# Side-chain changes in a minibinder against ThiS

The target is the sulfur carrier protein ThiS from Lolliginicoccus, or possibly one domain of it. Its site consists of largely nonpolar strands bordered by loops.

Target sequence: MSTTTTIEARVNGEWRAMPRGSTLHDLLGILGLPAKGIAIAARGDIVPADQWDSHTVEAGDAIEIVTAVQGG

Starting 83-residue minibinder: SAEVARIIDEYPEFLRSFFESFADIFRDPDLSDAQVRLAARIMLRAFGRRGISKRDLLAILDFLRPHMPESFYRRLRRALERQ

This is the structural model for those sequences.
Amino acid sequence: MSTTTTIEARVNGEWRAMPRGSTLHDLLGILGLPAKGIAIAARGDIVPADQWDSHTVEAGDAIEIVTAVQGG
Amino acid sequence: SAEVARIIDEYPEFLRSFFESFADIFRDPDLSDAQVRLAARIMLRAFGRRGISKRDLLAILDFLRPHMPESFYRRLRRALERQ
């Protein structure tokens, strides 16, 4: 608990804080986005949905989310 | 078509993964222009990491045309061409 409990990553061009250790699945929950109708890229490559639960977001990552739903 | 066949033979898992990731998105005719541009950027980067040129990506898109709504195909193709 001494240094950082959060990290920042750039999501669709905007910096977002999240708990250290957040997965892409966790990130969708933070953003209020459903898992359906979504594509996610990290560091310029597609991350398949079956990997979102194990793909940890690292500080400074660039994350891009394409969604058919405008909600948010 | 020879270029598409070569790419399919070389990157079958990537192409399958790409299709699965974009399945619902390719079916949505109401995707915003901003989301289409984002999809185009993601595609160019992901394919570029594998040495696949924009020309070859456009050929792959043309191969996939029967599997997507016509309006989405046209929007995506235009967005890719403008990158």
């Amino acid at each position: 608990m001494s240094t950082t409990t959060t990290i920042e990553a750039r999501v669709n061009g905007e910096w977002r804080a999240m708990p250290r250790g957040s997965t892409l699945h966790d990130l969708l929950g933070i953003l209020g986005l459903p898992a359906k109708g979504i594509a996610i890229a990290a560091r310029g490559d597609i991350v398949p949905a079956d990997q979102w639960d194990s793909h940890t977001v690292e500080a400074g990552d660039a994350i891009e989310i394409v969604t058919a739903v405008q909600g948010g | 078509s020879a270029e598409v066949a070569r790419i399919i033979d070389e990157y079958p898992e990537f192409l399958r993964s790409f299709f699965e990731s974009f399945a619902d998105i390719f079916r949505d005719p109401d995707l915003s222009d901003a989301q289409v541009r984002l999809a185009a950027r993601i595609m160019l980067r992901a394919f570029g990491r594998r040495g696949i040129s924009k020309r070859d990506l456009l050929a792959i898109l043309d191969f996939l045309r029967p599997h997507m709504p016509e309006s989405f195909y046209r929007r995506l193709r235009r967005a890719l061409e403008r990158q």

Target A39, A41 and V66 on the strands and I46 on a loop offer a hydrophobic surface, with acidic D45 and E64 alongside. The binder faces it with helices 2 and 3 and their connecting loop. Residues below belong to the binder unless labelled as the target's. All structures and outcomes here are computed, and none comes from an experiment.

1. With S17T and F18M in helix 2, the variant outperforms the starting design in silico. S17 only grazes target P48, whereas T17 rests against target I46 and P48, plausibly through its added methyl group. M18 keeps the contact with target I46, while R41 loses its salt bridge to target E64. Both changes are carried forward.

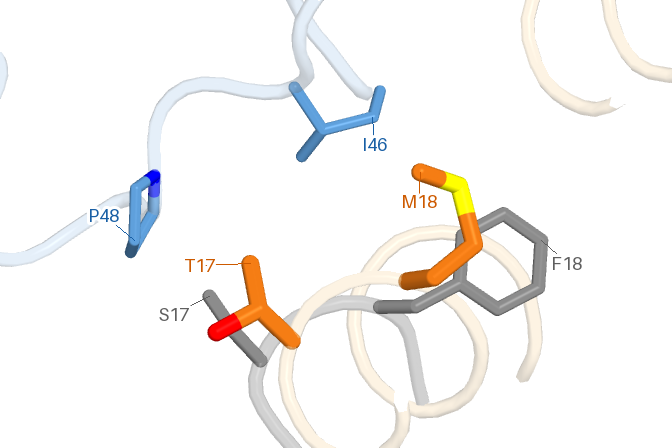
S17T and F18M beside target I46 and P48, with old side chains gray, new ones orange and target residues blue. Each close-up shows one of several predicted models, with close polar atoms joined by dashes; some don't hold up in repeat predictions, and the text doesn't count them.

2. D30E, L38Q, A46Y and R50E together are predicted to be very harmful. The binder cannot be placed reliably, so its new contacts are unknown. Possibly glutamine is too polar to replace L38 against target V66, and E50 repels target D45, the former salt-bridge partner of R50.

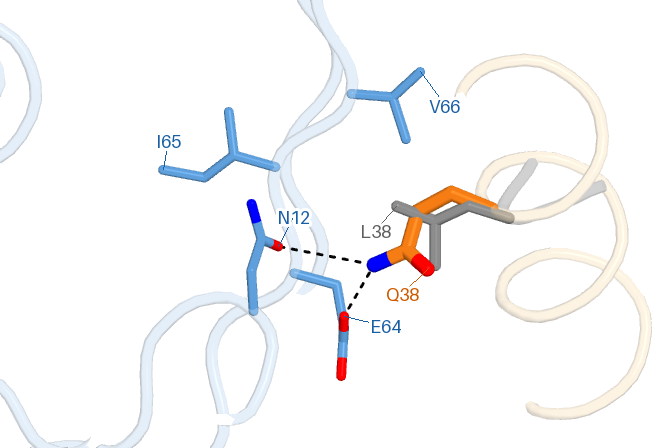
L38Q with target N12, E64, I65 and V66.

3. The variant with I25R, Q35K, A39V and R49K comes out far behind in the prediction. In helix 2, R25 still meets target G37 and I38 but gives up target A39 and V66, suggesting that a charged side chain covers this nonpolar patch poorly. K35 hydrogen-bonds to target T67 and V69, and K49 keeps a salt bridge to target D45, apparently without compensating.

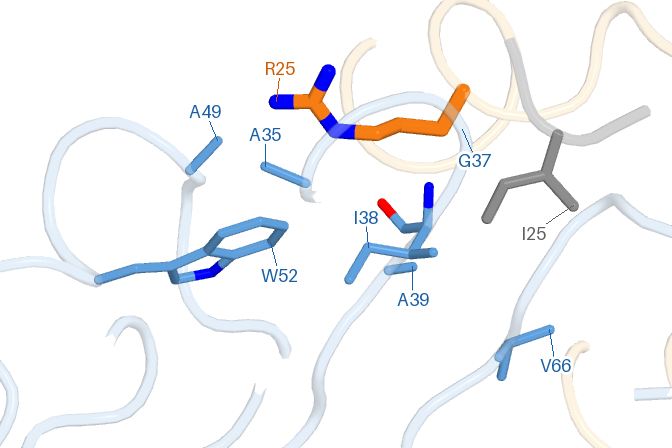
I25R with target G37, I38, A39 and V66.

4. Combining L31D, L38W, A46W and R50Y is expected to hurt greatly. No dependable model of the complex emerges. The changes put a charge where L31 touches target A68, remove the charge paired with target D45, and add two tryptophans that may crowd the binding face of helix 3.

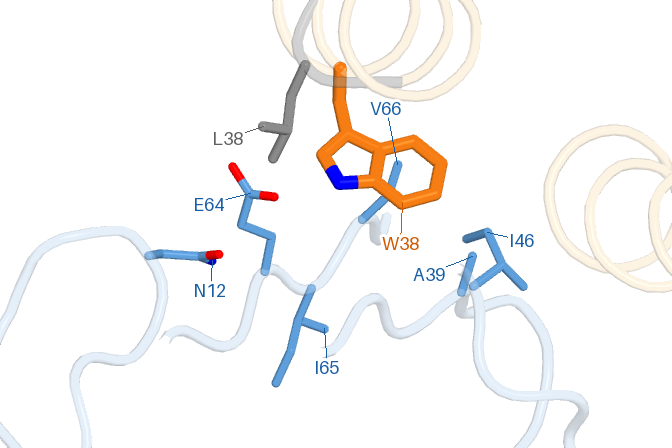
L38W, laid onto the earlier design's pose, with target E64, I65 and V66.

5. F22M, L31Q, A39F and R50N give a variant predicted to bind much more weakly. Its position on the target is uncertain. In the best design so far, F22 and the small A39 both touch target V66, so a phenylalanine at binder position 39 may lack room.

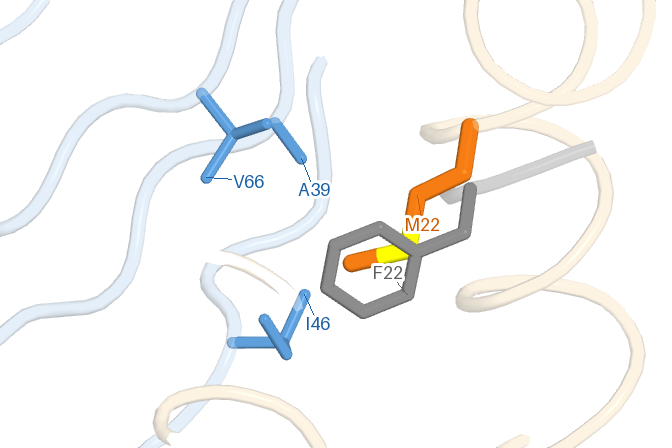
F22M with target A39, I46 and V66.

6. A variant carrying F14Y, F22Y, L31Y and R45K underperforms by a wide margin in silico. Without a trustworthy bound structure, the cause is open. One candidate is the hydroxyl of Y22, introduced where phenylalanine lies against nonpolar target A39, I46 and V66.

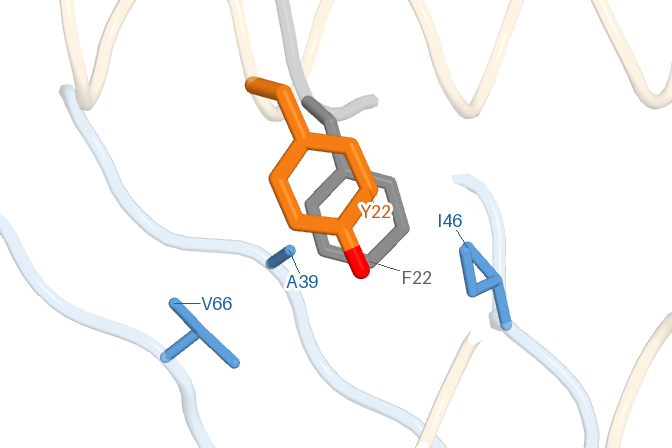
F22Y with target A39, I46 and V66.

7. F19V, D28N, S32P and M43L are jointly predicted to be helpful. Their own contacts explain little: V19 and P32 make no lasting contact with ThiS, N28 eases away from target A68, and L43 only brushes target I46. Elsewhere, D24 gains target G37 and A46 gains target I46, while F22 loses target V66 and I25 loses target G37, so the binder may sit a little differently. All four changes are kept.

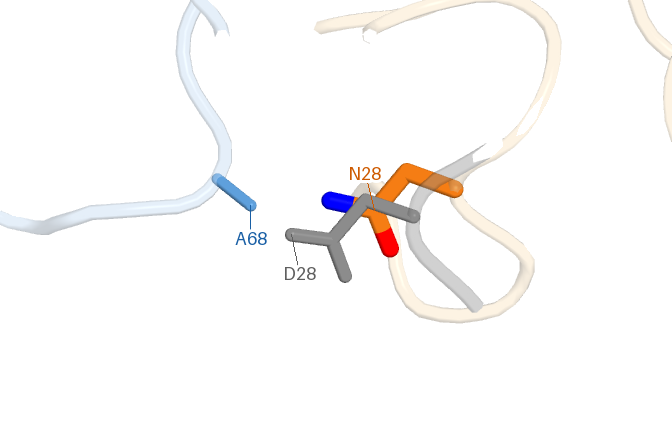
D28N with target A68.

8. F22M with the reversion L43M comes out behind in the prediction. M22 retains target A39 but no longer reaches target I46, and binder positions 43 and 46 also lose touch with that residue. Poorer burial of this hydrophobic side chain is a likely cost, though either change could be responsible.

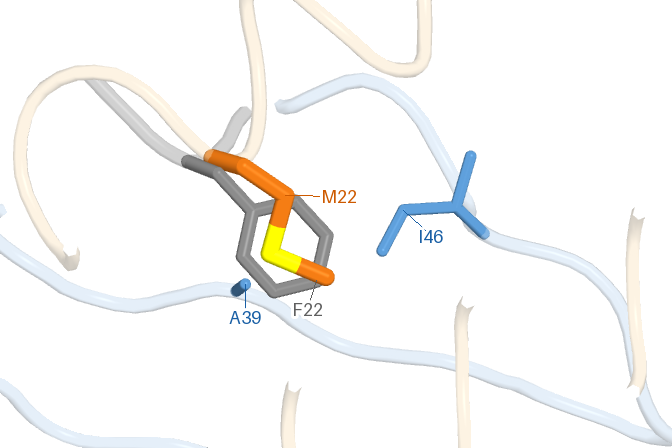
F22M with target A39 and I46.

9. With L15I, L31V, I42V and P69S, the binder is predicted to bind more tightly. V31 in the loop preserves the contact with target A68, and V42 in helix 3 keeps target A41 and E64 while releasing target I46. Positions 15 and 69 have no stable target contact. F22 regains target V66, R45 meets target G44, and I25 trades target A39 for target G37, so the smaller valines may let neighbours settle. All four changes join the best design so far.

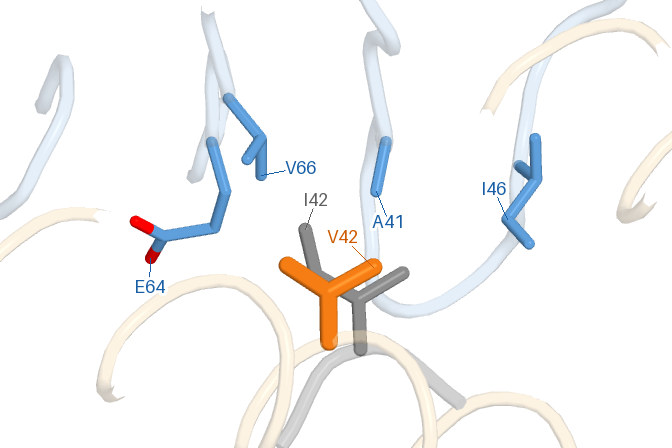
I42V with target A41, I46, E64 and V66.

10. The pair I25F and V31G is expected to hurt. The larger F25 extends to target T67 and A68, but G31 and N28 both lose target A68, and F22 loses target V66. The ring may displace its neighbours, or glycine may loosen the loop.

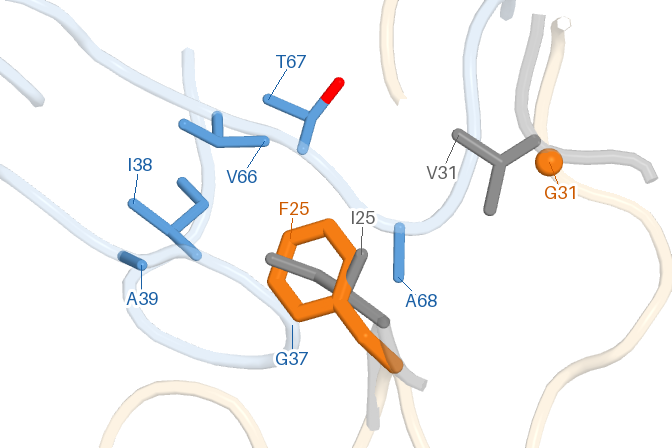
I25F and V31G with target G37, I38, V66, T67 and A68.

11. M18L and R49M are predicted to be harmless, with no clear gain. L18 touches target I46 as methionine does, and M49 in helix 3 keeps target G44 while adding target D45. Position 49 therefore seems not to need a charge in this design. Neither change is kept.

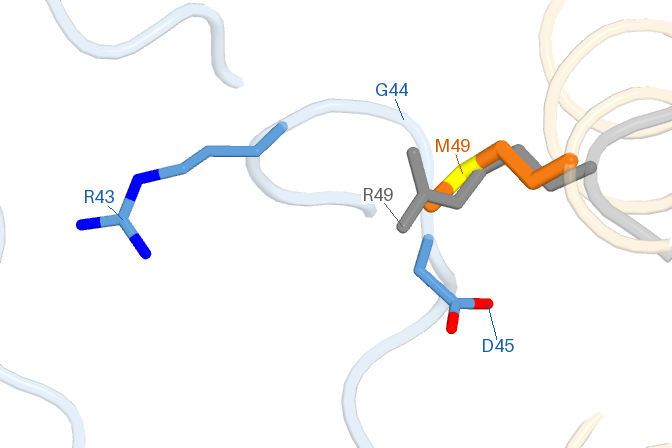
R49M with target R43, G44 and D45.

12. The helix 3 changes L38S, R41I, R49F and R50K leave the variant far behind in the prediction. No reliable binding arrangement is found. Serine is probably too small and polar to cover target V66 as L38 does, and lysine may not reproduce the pairing of R50 with target D45.

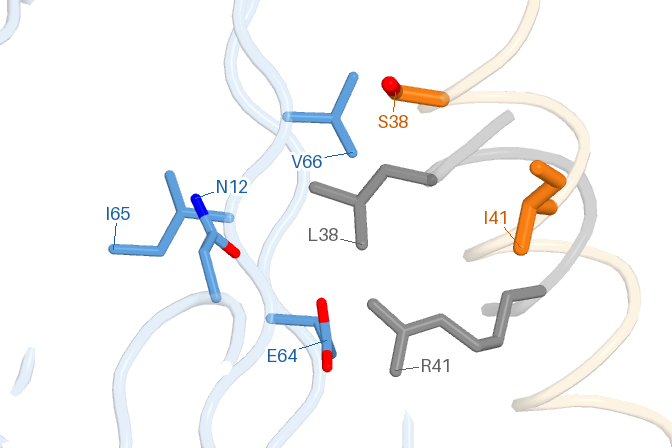
L38S and R41I with target N12, E64, I65 and V66.

13. S21I, F22L, Q35I and R41K in combination are predicted to be strongly harmful. The modelled complex is too uncertain to show new contacts. Isoleucine has no side-chain donor to replace the hydrogen bond from Q35 to the backbone of target T67, and I21 may be too bulky beside target A39.

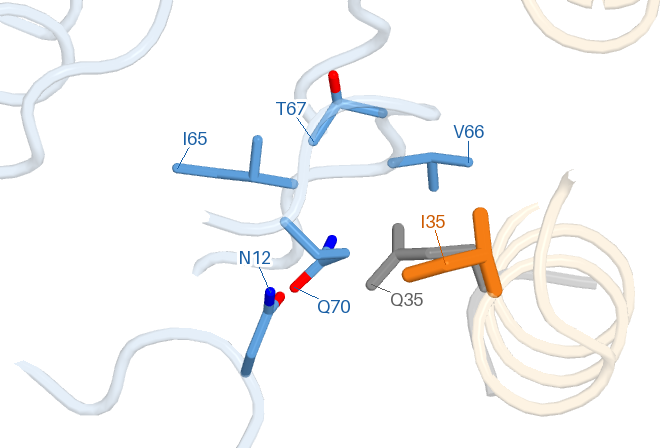
Q35I with target V66, T67 and Q70.

14. With F22T, I25L, N28R and L43F, the design underperforms badly in silico. T22 loses target V66 and scarcely reaches target A39, while L25 shifts from target G37 and I38 toward target T67 and A68. R28 keeps target A68 and F43 meets target I46, but the hold of helix 2 on the strands appears diminished.

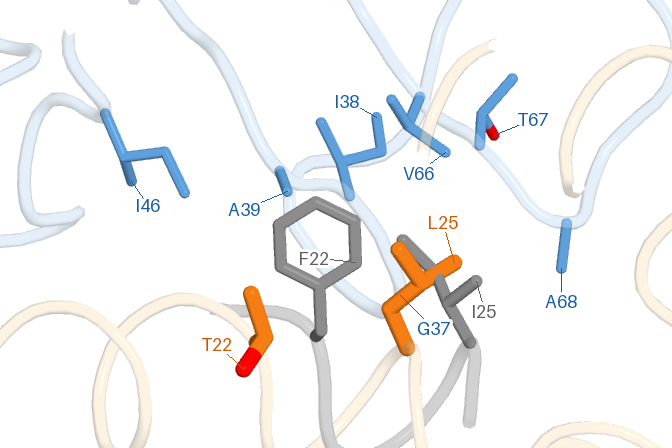
I25L and F22T with target G37, I38, A39, I46 and V66.

15. N28D and L38I come out about level with the best design so far in the prediction. D28 stays against target A68 and adds a hydrogen bond to the backbone of target V69. Binder I38 exchanges target E64 for target N12 but still covers target V66, which may be what matters at this position. The changes are not adopted.

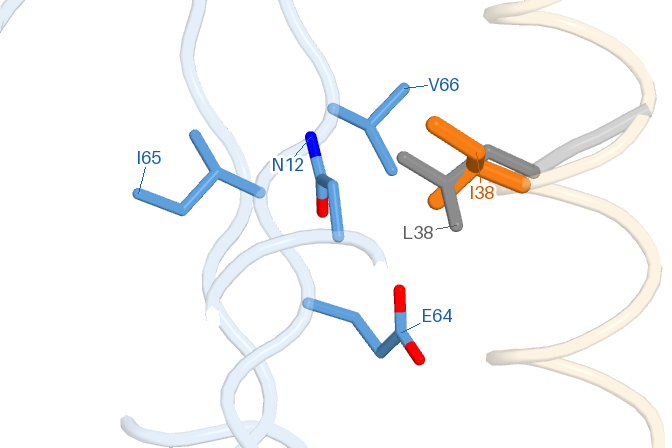
L38I with target N12, E64, I65 and V66.

16. The variant with F14M and A39L is predicted to bind far more weakly. L39 presses on target V66, which the alanine only skims, and F22 loses that contact. M14 loses its slight contact with the target, and T17 and M18 both leave target I46. The leucine may wedge helix 2 away, although an effect of F14M cannot be excluded.

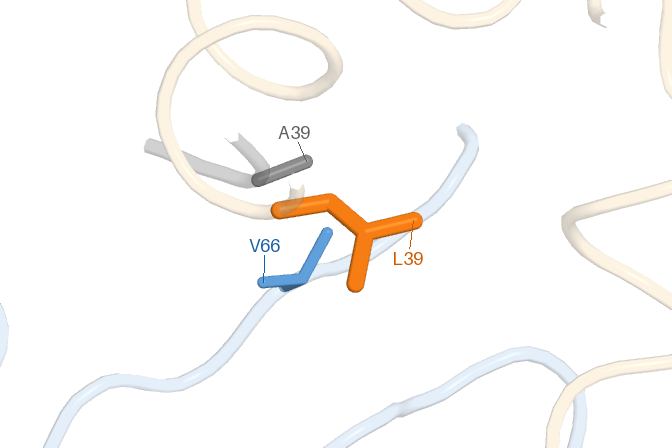
A39L with target V66.

17. Introducing L38K, V42W, R49Q and R50Y is expected to hurt severely. The binder finds no convincing placement. Plausible causes are a charge beside target V66, a large ring where valine fits against target A41, and loss of the salt bridge to target D45.

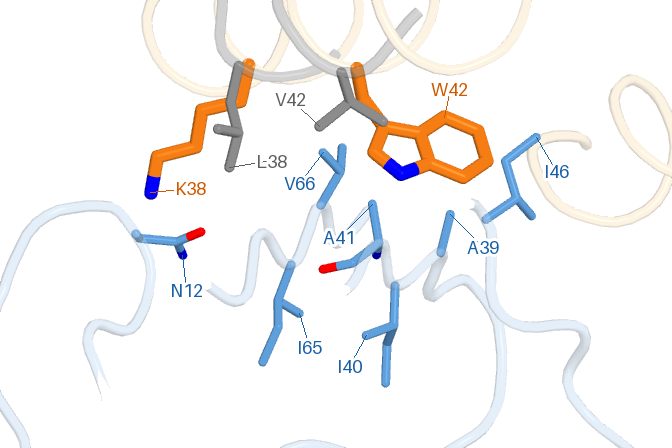
V42W and L38K with target A39, A41, I46 and V66.

18. F14Y, F22Y, R41Q and R50N yield a variant that greatly underperforms in silico. Both tyrosines keep the contacts of the phenylalanines, and position 41 remains unengaged. N50, however, cannot keep the salt bridge to target D45, and V42 loses target A41. The missing charge pair or a buried Y22 hydroxyl could account for the result.

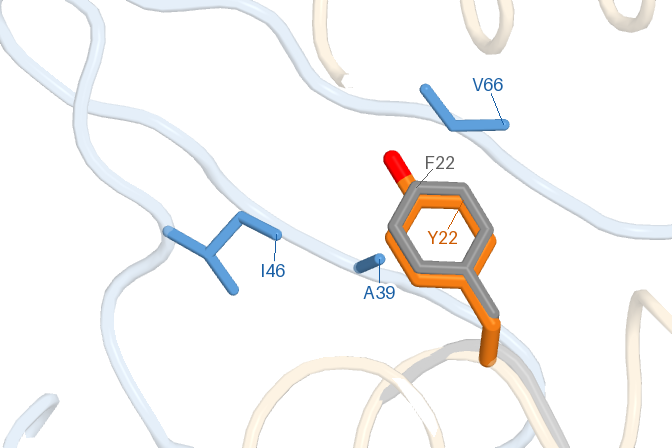
F22Y with target A39, I46 and V66.

The best design overall is variant 9, which comes out far ahead of the start in the prediction and has a confidently modelled interface. It carries L15I, S17T, F18M, F19V, D28N, L31V, S32P, I42V, M43L and P69S.

Final sequence: SAEVARIIDEYPEFIRTMVESFADIFRNPDVPDAQVRLAARVLLRAFGRRGISKRDLLAILDFLRPHMSESFYRRLRRALERQ

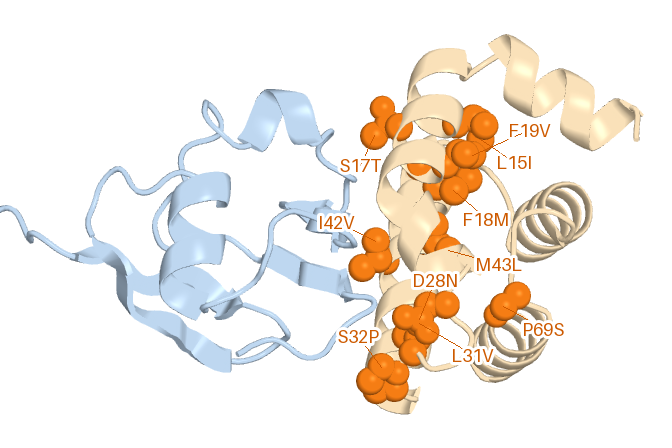
The final complex, with the target pale blue, the binder pale orange and side chains that differ from the start as orange spheres.

The predictions favor a closely fitted hydrophobic face, though no change is tested alone and each preference is an inference. On helix 2, that means phenylalanine at 22 over target A39 and V66, isoleucine at 25 against target G37, I38 and V66, and threonine at 17 with methionine or leucine at 18 beside target I46. Modest aliphatic side chains suit the loop and helix 3: valine at 31 and 42, and leucine or isoleucine at 38. At the edges, the favored polar contacts are Q35 with the backbone of target T67 and R50 with target D45, while position 49 tolerates methionine. The predictions argue against enlarging binder A39, replacing F22, I25 or R50, and putting charged, polar or very bulky side chains over the target's nonpolar strands.